# Fitting an antibody to a cupin barrel

A tryptophan sits in a loop of our target, offering a broad aromatic surface beside strands rich in charged residues. The target is a Cupin 2 conserved barrel domain-containing protein from Alphaproteobacteria, and the binder is an antibody Fv. Every structure and outcome here is computed, and none has been checked by experiment.

Target sequence: MSITQIYSGEDGESHFSEFSNFFDENDVRMKTQLYPAVGWDIGIGKPGWVADWHVARVPRVLIVLEGILEVEVGSGEIRQFEKGDVLVAKDTTGKGHISRVAGDKPLTTLTIPMETG

Starting heavy and light chains: VH: EVQLVESGGVVVQPGGSLRLSCAASGFTVNNYRMSWVRQAPGKGLEWVSLILSGGGFTYYADSVKGRFTISRDNSKNSLYLQMSSLRAEDTALYYCASFRFLYTKGKKTLMDVWGKGTTVTVSS VL: DIQMTQSPSSLSASVGDRVTITCQASQVLELGANWYQQKPGKAPKLLIYDASSLQTGVPSRFSGSGSGTDFTFTISSLQPEDIATYYCQQLGPRSITFGPGTKVDIK

The two are predicted to dock like this:
Amino acid sequence: MSITQIYSGEDGESHFSEFSNFFDENDVRMKTQLYPAVGWDIGIGKPGWVADWHVARVPRVLIVLEGILEVEVGSGEIRQFEKGDVLVAKDTTGKGHISRVAGDKPLTTLTIPMETG
Amino acid sequence: EVQLVESGGVVVQPGGSLRLSCAASGFTVNNYRMSWVRQAPGKGLEWVSLILSGGGFTYYADSVKGRFTISRDNSKNSLYLQMSSLRAEDTALYYCASFRFLYTKGKKTLMDVWGKGTTVTVSS
Amino acid sequence: DIQMTQSPSSLSASVGDRVTITCQASQVLELGANWYQQKPGKAPKLLIYDASSLQTGVPSRFSGSGSGTDFTFTISSLQPEDIATYYCQQLGPRSITFGPGTKVDIK
Repeated sequence: MSITQIYSGEDGESHFSEFSNFFDENDVRMKTQLYPAVGWDIGIGKPGWVADWHVARVPRVLIVLEGILEVEVGSGEIRQFEKGDVLVAKDTTGKGHISRVAGDKPLTTLTIPMETG
Repeated sequence: EVQLVESGGVVVQPGGSLRLSCAASGFTVNNYRMSWVRQAPGKGLEWVSLILSGGGFTYYADSVKGRFTISRDNSKNSLYLQMSSLRAEDTALYYCASFRFLYTKGKKTLMDVWGKGTTVTVSS
Repeated sequence: DIQMTQSPSSLSASVGDRVTITCQASQVLELGANWYQQKPGKAPKLLIYDASSLQTGVPSRFSGSGSGTDFTFTISSLQPEDIATYYCQQLGPRSITFGPGTKVDIK
């Protein structure tokens, strides 16, 4: 299980980073701060589905429930997210990223847009 | 099995125009970063042009900017390089290539595919 | 635009020698440099990617290291079949740039 962020860089490109170091391992229960959200949906993407270059207009949390989500940023780096992986999309400006269903199985996701401001 | 096959290289006069083609099989060109790389006789590799996955983003080396146009036709699964205002220094073997940098399960891999190239000769 | 330089431009070494080639980028690279081998009449062959990762099927005598702007390619024990020109490469969001190449010969 991984928790990955995408953010907008000063170069107008999206970049990946790890969602690290928010947990104190001395705590019996470790958690992030509370992030307010506006709702959620479940999406199913069939093999071959592609969302062309786009930004996360509203920052959002995406959790892969089944299948493989593939995300490409401008550098040509491609990351794949499988069941249990979490993507926090915060690249609200610039070129953004491409999303694809990878493999021959449908992608099922839980998407949670966050409140802006 | 993935393959890239270039075609269209011929002898042309300076100032002329030429379109190179690159037919892909075994993968969908729209999902890949596609590039033209050239090599003049006895010289090193020189990047020419880049088209990103999906639509809308193309880039060019300074030496060809304004003279060359990279494009893609998804219905024919093909990449093109439209060359105009050709010069003697454009004489080269032109490769079609694709580079895909994949991070999965904590490991990064680079998948590259090259064609065999097509020769363009610009000669008066 | 990102420029790549290489040193040396050529070298001659004996079979069994350690060979080192360096590559420098004009800007810090997000993805580490890649290293290609090219023999006359052939397309370039990928040996090392992302600075230090060995491509599948490439002999372990080839290695790479470095980060940021400075990258090093090493052949631990030069073999006759390693006679070739070696290129470093960057893959960026808006360009792909090769170094000028290093020609490696056997003495």

Numbering runs sequentially along each chain. Each design makes one or more swaps in the template, meaning the best design so far.

## Heavy Arg33 to Lys, heavy Tyr103 to Trp, light Arg94 to Phe

Q: Would this variant bind less well than the template?

A: Yes, far less well, by prediction. In the template, heavy Arg33 hydrogen-bonds to the backbone of target Gly74 and Ser75, heavy Tyr103 pairs backbones with target Ile78 and Gln80, and light Arg94 forms a salt bridge with target Glu13. The variant has no reliable docking position, and no single swap can be blamed.

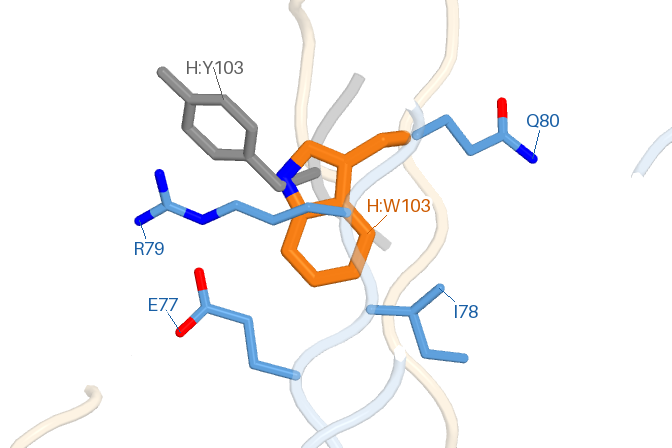
Heavy Tyr103 to Trp, overlaid on the template's pose near target Ile78, Arg79 and Gln80, with the old side chain gray, the new one orange and target residues blue. Only one of the repeated predictions is pictured each time, with dashes for its possible hydrogen bonds; some don't hold up in repeat predictions, and the text doesn't count them.

## Light Leu31 to Pro

Q: Would you expect this swap to help engage the target?

A: No, it should hinder engagement. This CDR-L1 leucine only grazes target Ser75, and proline makes no lasting contact. Light Glu30 also loses its hydrogen bond to target His15, and heavy Arg100 its salt bridge to target Glu70. Proline's rigid ring may reshape the loop.

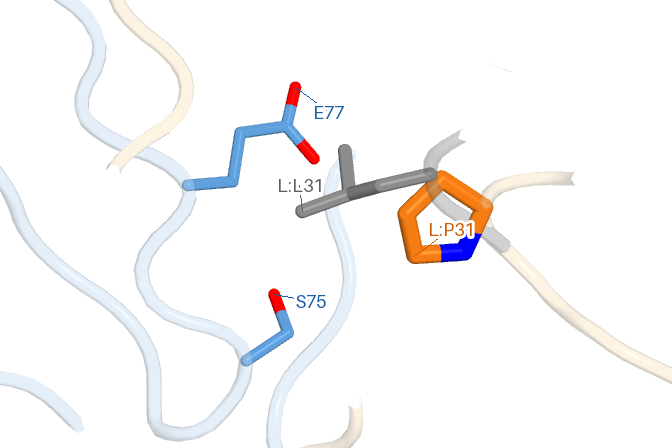
Light Leu31 to Pro beside target Ser75 and Glu77.

## Heavy Arg33 to Asn

Q: Does this variant retain less affinity than the template?

A: Yes, far less is predicted. From CDR-H1, arginine reaches the backbone of target Gly74 and Ser75 and rests against target Gly76. With asparagine, no dependable complex emerges. It can donate hydrogen bonds too, but is probably too short here.

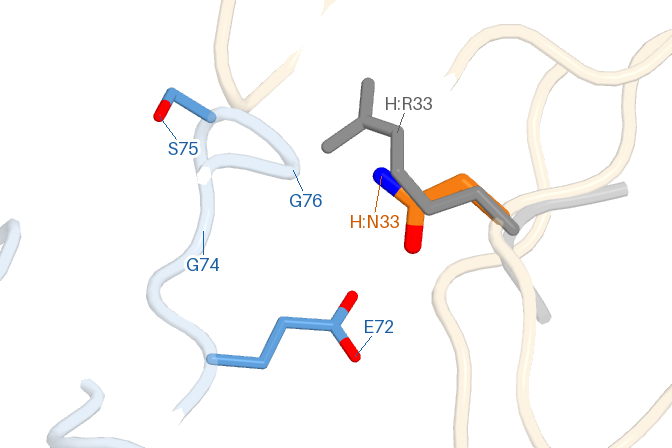
Heavy Arg33 to Asn near target Gly74, Ser75 and Gly76.

## Light Leu31 to Ile

Q: Would this count as an affinity-maturing swap?

A: No, predicted affinity stays about flat. Isoleucine brushes target Ser75 just as leucine does, so this peripheral spot seems to accept either shape. Heavy Ser53 loses its hydrogen bond to target Arg100 at no evident cost.

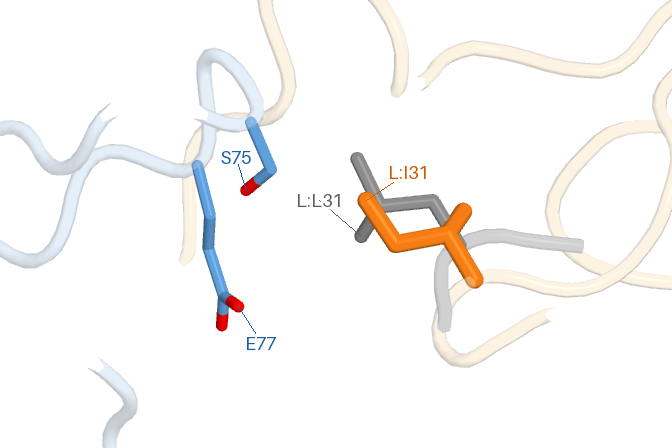
Light Leu31 to Ile beside target Ser75 and Glu77.

## Heavy Leu52 to Arg

Q: Would this variant bind more weakly than the template, or more strongly?

A: More strongly, the prediction says. This CDR-H2 leucine lies against target Trp53 and Lys95. Arginine keeps the tryptophan contact, touches target Gly74 and adds a salt bridge to target Glu13. Its long stem and charged tip apparently suit an aromatic ring with an acid nearby, even though heavy Arg33 loses its contacts with target Gly74 and Gly76. This design becomes the template.

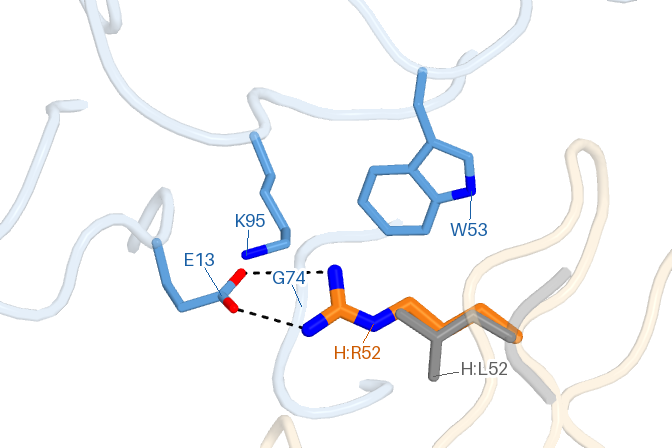
Heavy Leu52 to Arg among target Glu13, Trp53, Gly74 and Lys95.

## Heavy Arg52 to Phe, Gly55 to Ile and Phe57 to Asp

Q: Could you tell me whether this variant loses or gains affinity?

A: It is predicted to lose a great deal, and no credible pose is found. Phenylalanine cannot replace heavy Arg52's salt bridge, isoleucine adds bulk where heavy Gly55 meets target Asp52, and aspartate removes the ring lying against target Trp53 and Lys95. Any of these could contribute.

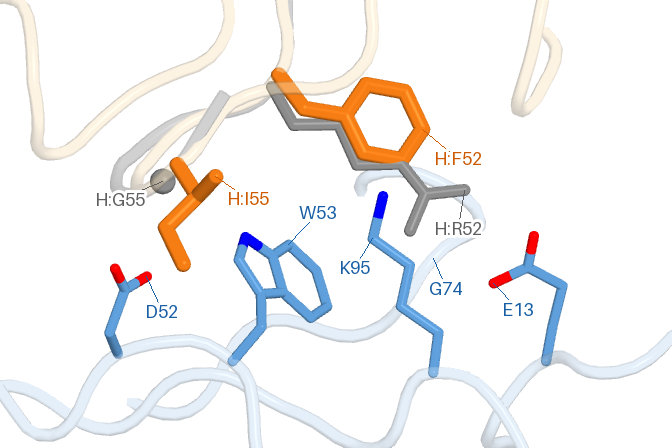
Heavy Arg52 to Phe and Gly55 to Ile near target Glu13, Asp52 and Trp53.

## Heavy Gly55 to Met

Q: Would this variant bind less well than the template?

A: Yes, modelled binding is weaker. Methionine preserves glycine's backbone hydrogen bond to target Asp52 and adds packing against it and target Trp53. Those contacts don't explain the decline. Perhaps CDR-H2 needs a backbone shape that glycine adopts more easily.

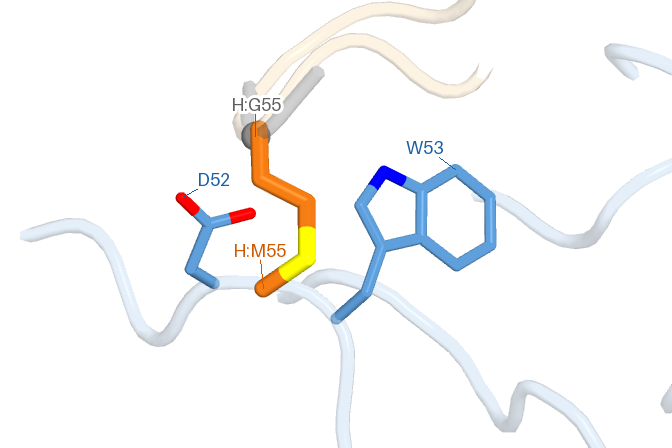
Heavy Gly55 to Met beside target Asp52 and Trp53.

## Heavy Ser53 to His

Q: Should this swap help the binder engage?

A: No, it is expected to hinder engagement badly. Serine hydrogen-bonds to target Trp53, Glu72 and Arg100. Histidine keeps the Trp53 and Glu72 bonds, drops the Arg100 bond and presses against target Ile98. That same bond disappeared harmlessly with light Leu31 to Ile, so crowding by the ring is a likelier cause.

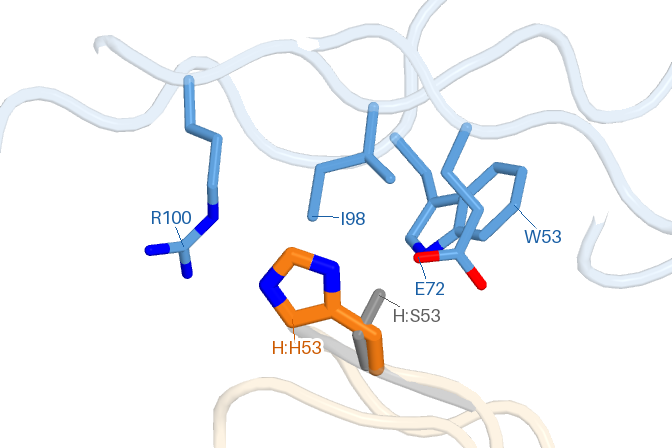
Heavy Ser53 to His among target Trp53, Glu72, Ile98 and Arg100.

## Heavy Leu102 to Gly

Q: Does this variant hold less affinity than the template?

A: Yes, its computed affinity is lower. In CDR-H3, leucine covers target Ile78 and Gln80, whereas glycine only skims Ile78. Removing the side chain probably costs packing and may loosen the loop.

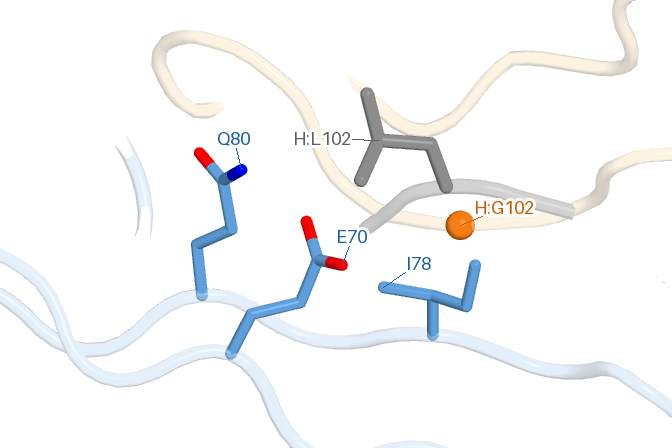
Heavy Leu102 to Gly near target Ile78 and Gln80.

## Heavy Tyr103 to Asp

Q: Would this swap mature affinity?

A: No, it sharply erodes predicted affinity, leaving no trustworthy pose. Tyrosine pairs its backbone with the target strand at Ile78 and Gln80 while its side chain lies against target Arg79. Aspartate might seem a natural partner for that arginine, but it offers little packing surface and favors strand geometry poorly, which may undo the pairing.

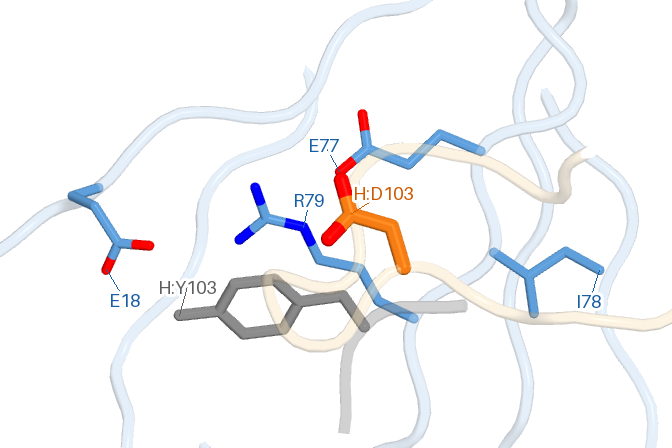
Heavy Tyr103 to Asp, overlaid on the template's pose near target Glu77, Ile78 and Arg79.

## Heavy Gly55 to Tyr

Q: Is this variant a weaker or a stronger binder than the template?

A: Weaker, the modelling suggests. The backbone hydrogen bond to target Asp52 survives, but the ring gains no contact, and heavy Arg100 loses its salt bridge to target Glu70. Taken with methionine, this suggests the position dislikes bulk.

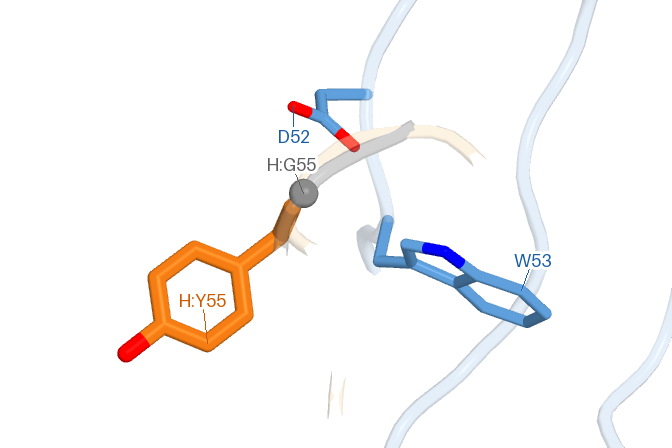
Heavy Gly55 to Tyr beside target Asp52 and Trp53.

## Heavy Arg33 to Ile

Q: Does this variant lose or gain affinity against the template?

A: It loses heavily in the prediction, and its placement becomes uncertain. The template's arginine still hydrogen-bonds to the backbone of target Ser75, which isoleucine's side chain cannot do. Since asparagine fares as poorly, the position seems to need reach as well as polarity.

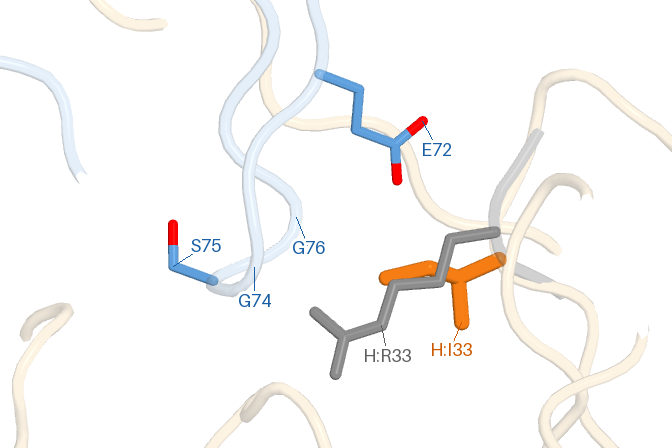
Heavy Arg33 to Ile near target Gly74, Ser75 and Gly76.

## Heavy Arg100 to Met

Q: Would this variant bind less well than the template?

A: No, it should bind about as well. Methionine gives up this CDR-H3 arginine's salt bridge to target Glu70 but keeps the packing against target Ile78. The charge appears dispensable here.

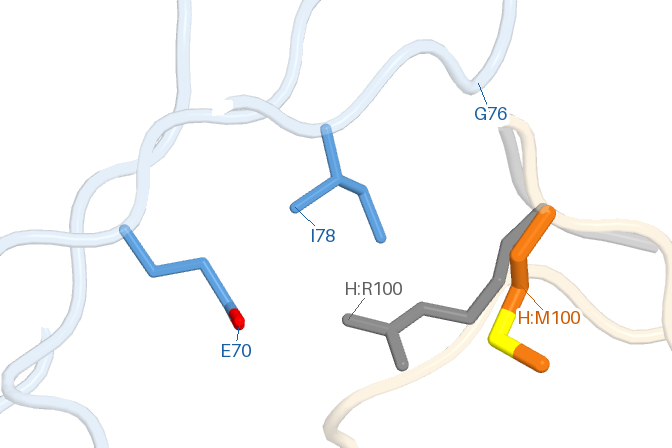
Heavy Arg100 to Met near target Glu70 and Ile78.

## Heavy Arg100 to Gly, heavy Phe101 to Ala, light Leu91 to Trp

Q: Would you expect these swaps to help engagement?

A: No, together they should hinder it. Glycine loses arginine's contacts with target Glu70 and Ile78. Alanine keeps the backbone pairing and extends it to target Gly76, but lacks phenylalanine's packing against target Glu77. Tryptophan hydrogen-bonds to the backbone of target Ser75, which leucine only brushes, while light Glu30 lets go of target His15. Lost packing may outweigh the new bonds, though the swaps cannot be judged separately.

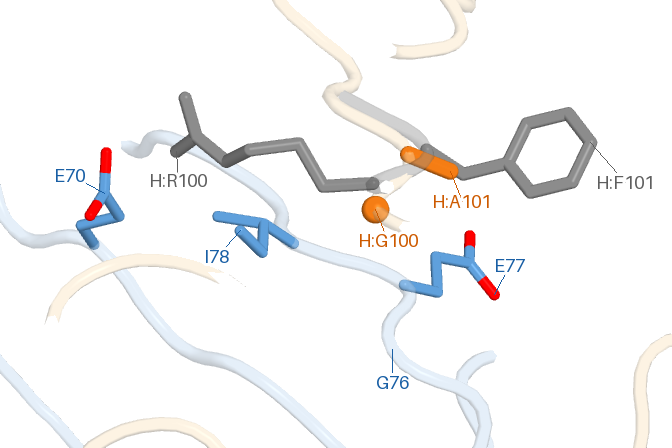
Heavy Phe101 to Ala and Arg100 to Gly near target Glu70, Gly76, Glu77 and Ile78.

## Heavy Asn31 to Arg, heavy Arg100 to Gln, light Arg94 to His

Q: Does this variant retain less affinity than the template?

A: No, it is predicted to hold more. Heavy Arg31 trades asparagine's hydrogen bond to target Arg100 for a salt bridge to target Glu70, despite lying near that arginine's like charge. Heavy Gln100 relinquishes Glu70, stays against target Ile78, and hydrogen-bonds to target Glu72 and the Gly76 backbone.

In CDR-L3, light His94 gives up arginine's bond to target Asp11 and holds target Glu13 by a hydrogen bond instead of a salt bridge. It also removes a positive charge near target Lys95. Better-placed charges may explain the gain, but the credit belongs to the set. All three swaps enter the template.

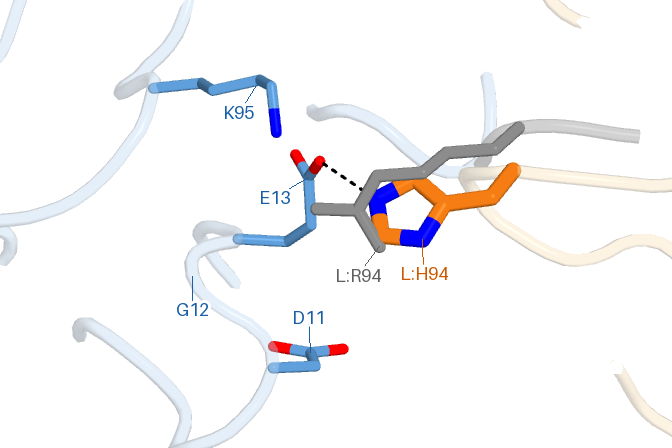
Light Arg94 to His near target Asp11, Glu13 and Lys95.

## Heavy Lys105 to Arg

Q: Is this an affinity-maturing swap?

A: No, computed affinity is essentially level. This CDR-H3 lysine rests against target Glu82, and arginine adds a salt bridge to it. If the pair is exposed, competition from water could cancel the benefit. The template keeps lysine.

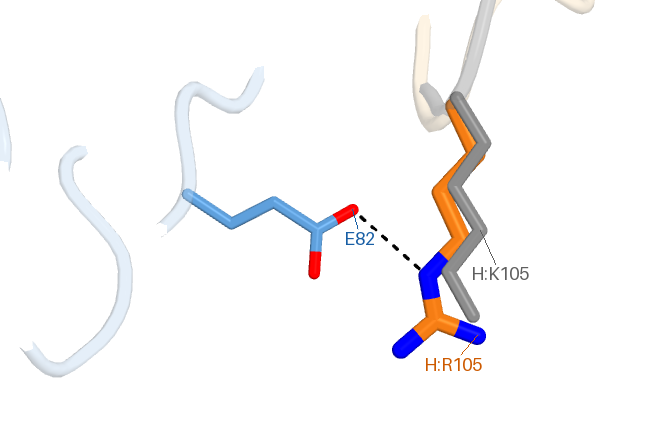
Heavy Lys105 to Arg beside target Glu82.

## Heavy Leu102 to Arg, light Leu31 to Phe, light Ser53 to Lys

Q: Would this variant bind more weakly or more strongly than the template?

A: Probably neither, as the predictions are roughly equal. Heavy Arg102 exchanges packing against target Ile78 for a salt bridge to target Glu70. Light Phe31 sits more fully against target Ser75 and Glu77 than leucine does, and light position 53 stays clear of the target either way. Heavy Lys105 and light Pro93 each lose some packing, so gains and losses may cancel. The template stands.

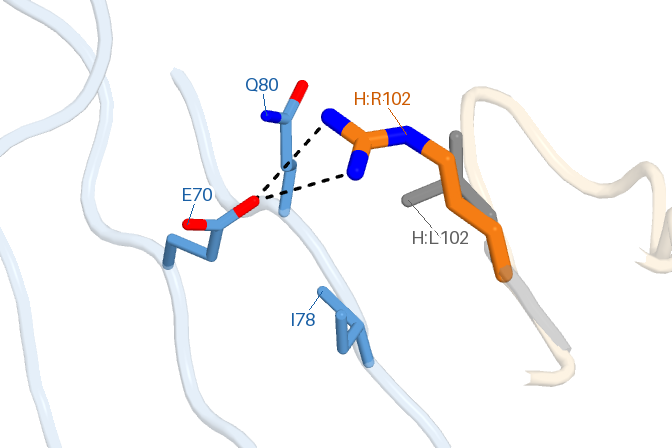
Heavy Leu102 to Arg near target Glu70, Ile78 and Gln80.

## The resulting design

The best design carries heavy Asn31 to Arg, Leu52 to Arg and Arg100 to Gln, plus light Arg94 to His. Its modelled interface is confident, and it is predicted to bind far better than the starting antibody.

Final heavy and light chains: VH: EVQLVESGGVVVQPGGSLRLSCAASGFTVNRYRMSWVRQAPGKGLEWVSLIRSGGGFTYYADSVKGRFTISRDNSKNSLYLQMSSLRAEDTALYYCASFQFLYTKGKKTLMDVWGKGTTVTVSS VL: DIQMTQSPSSLSASVGDRVTITCQASQVLELGANWYQQKPGKAPKLLIYDASSLQTGVPSRFSGSGSGTDFTFTISSLQPEDIATYYCQQLGPHSITFGPGTKVDIK

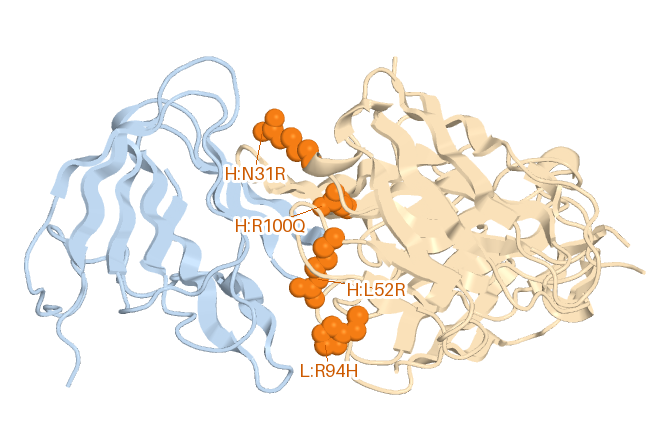
The final complex, with the target pale blue, the binder pale orange and side chains that differ from the start shown as orange spheres.

## What this target wants

The predictions favor a CDR-H3 that pairs backbones with the target strand at Ile78 and Gln80, with heavy Phe101, Leu102 and Tyr103 supplying large side chains to cover it. Beside that strand, heavy Arg33 provides a long hydrogen-bond donor for the target's Ser75 backbone.

Around target Trp53, they favor arginine at heavy 52 to reach target Glu13, a small serine at heavy 53 and glycine at heavy 55, with heavy Phe57 packed alongside. Heavy Arg31, heavy Gln100 and light His94 are favored as a group, meeting target Glu70, Glu72 and Glu13 respectively.

The changes to avoid, by these predictions, are shorter side chains at heavy 33, bulk at heavy 53 or 55, glycine at heavy 102, aspartate at heavy 103 and proline at light 31. An extra contact or salt bridge is not enough by itself to promise tighter predicted binding.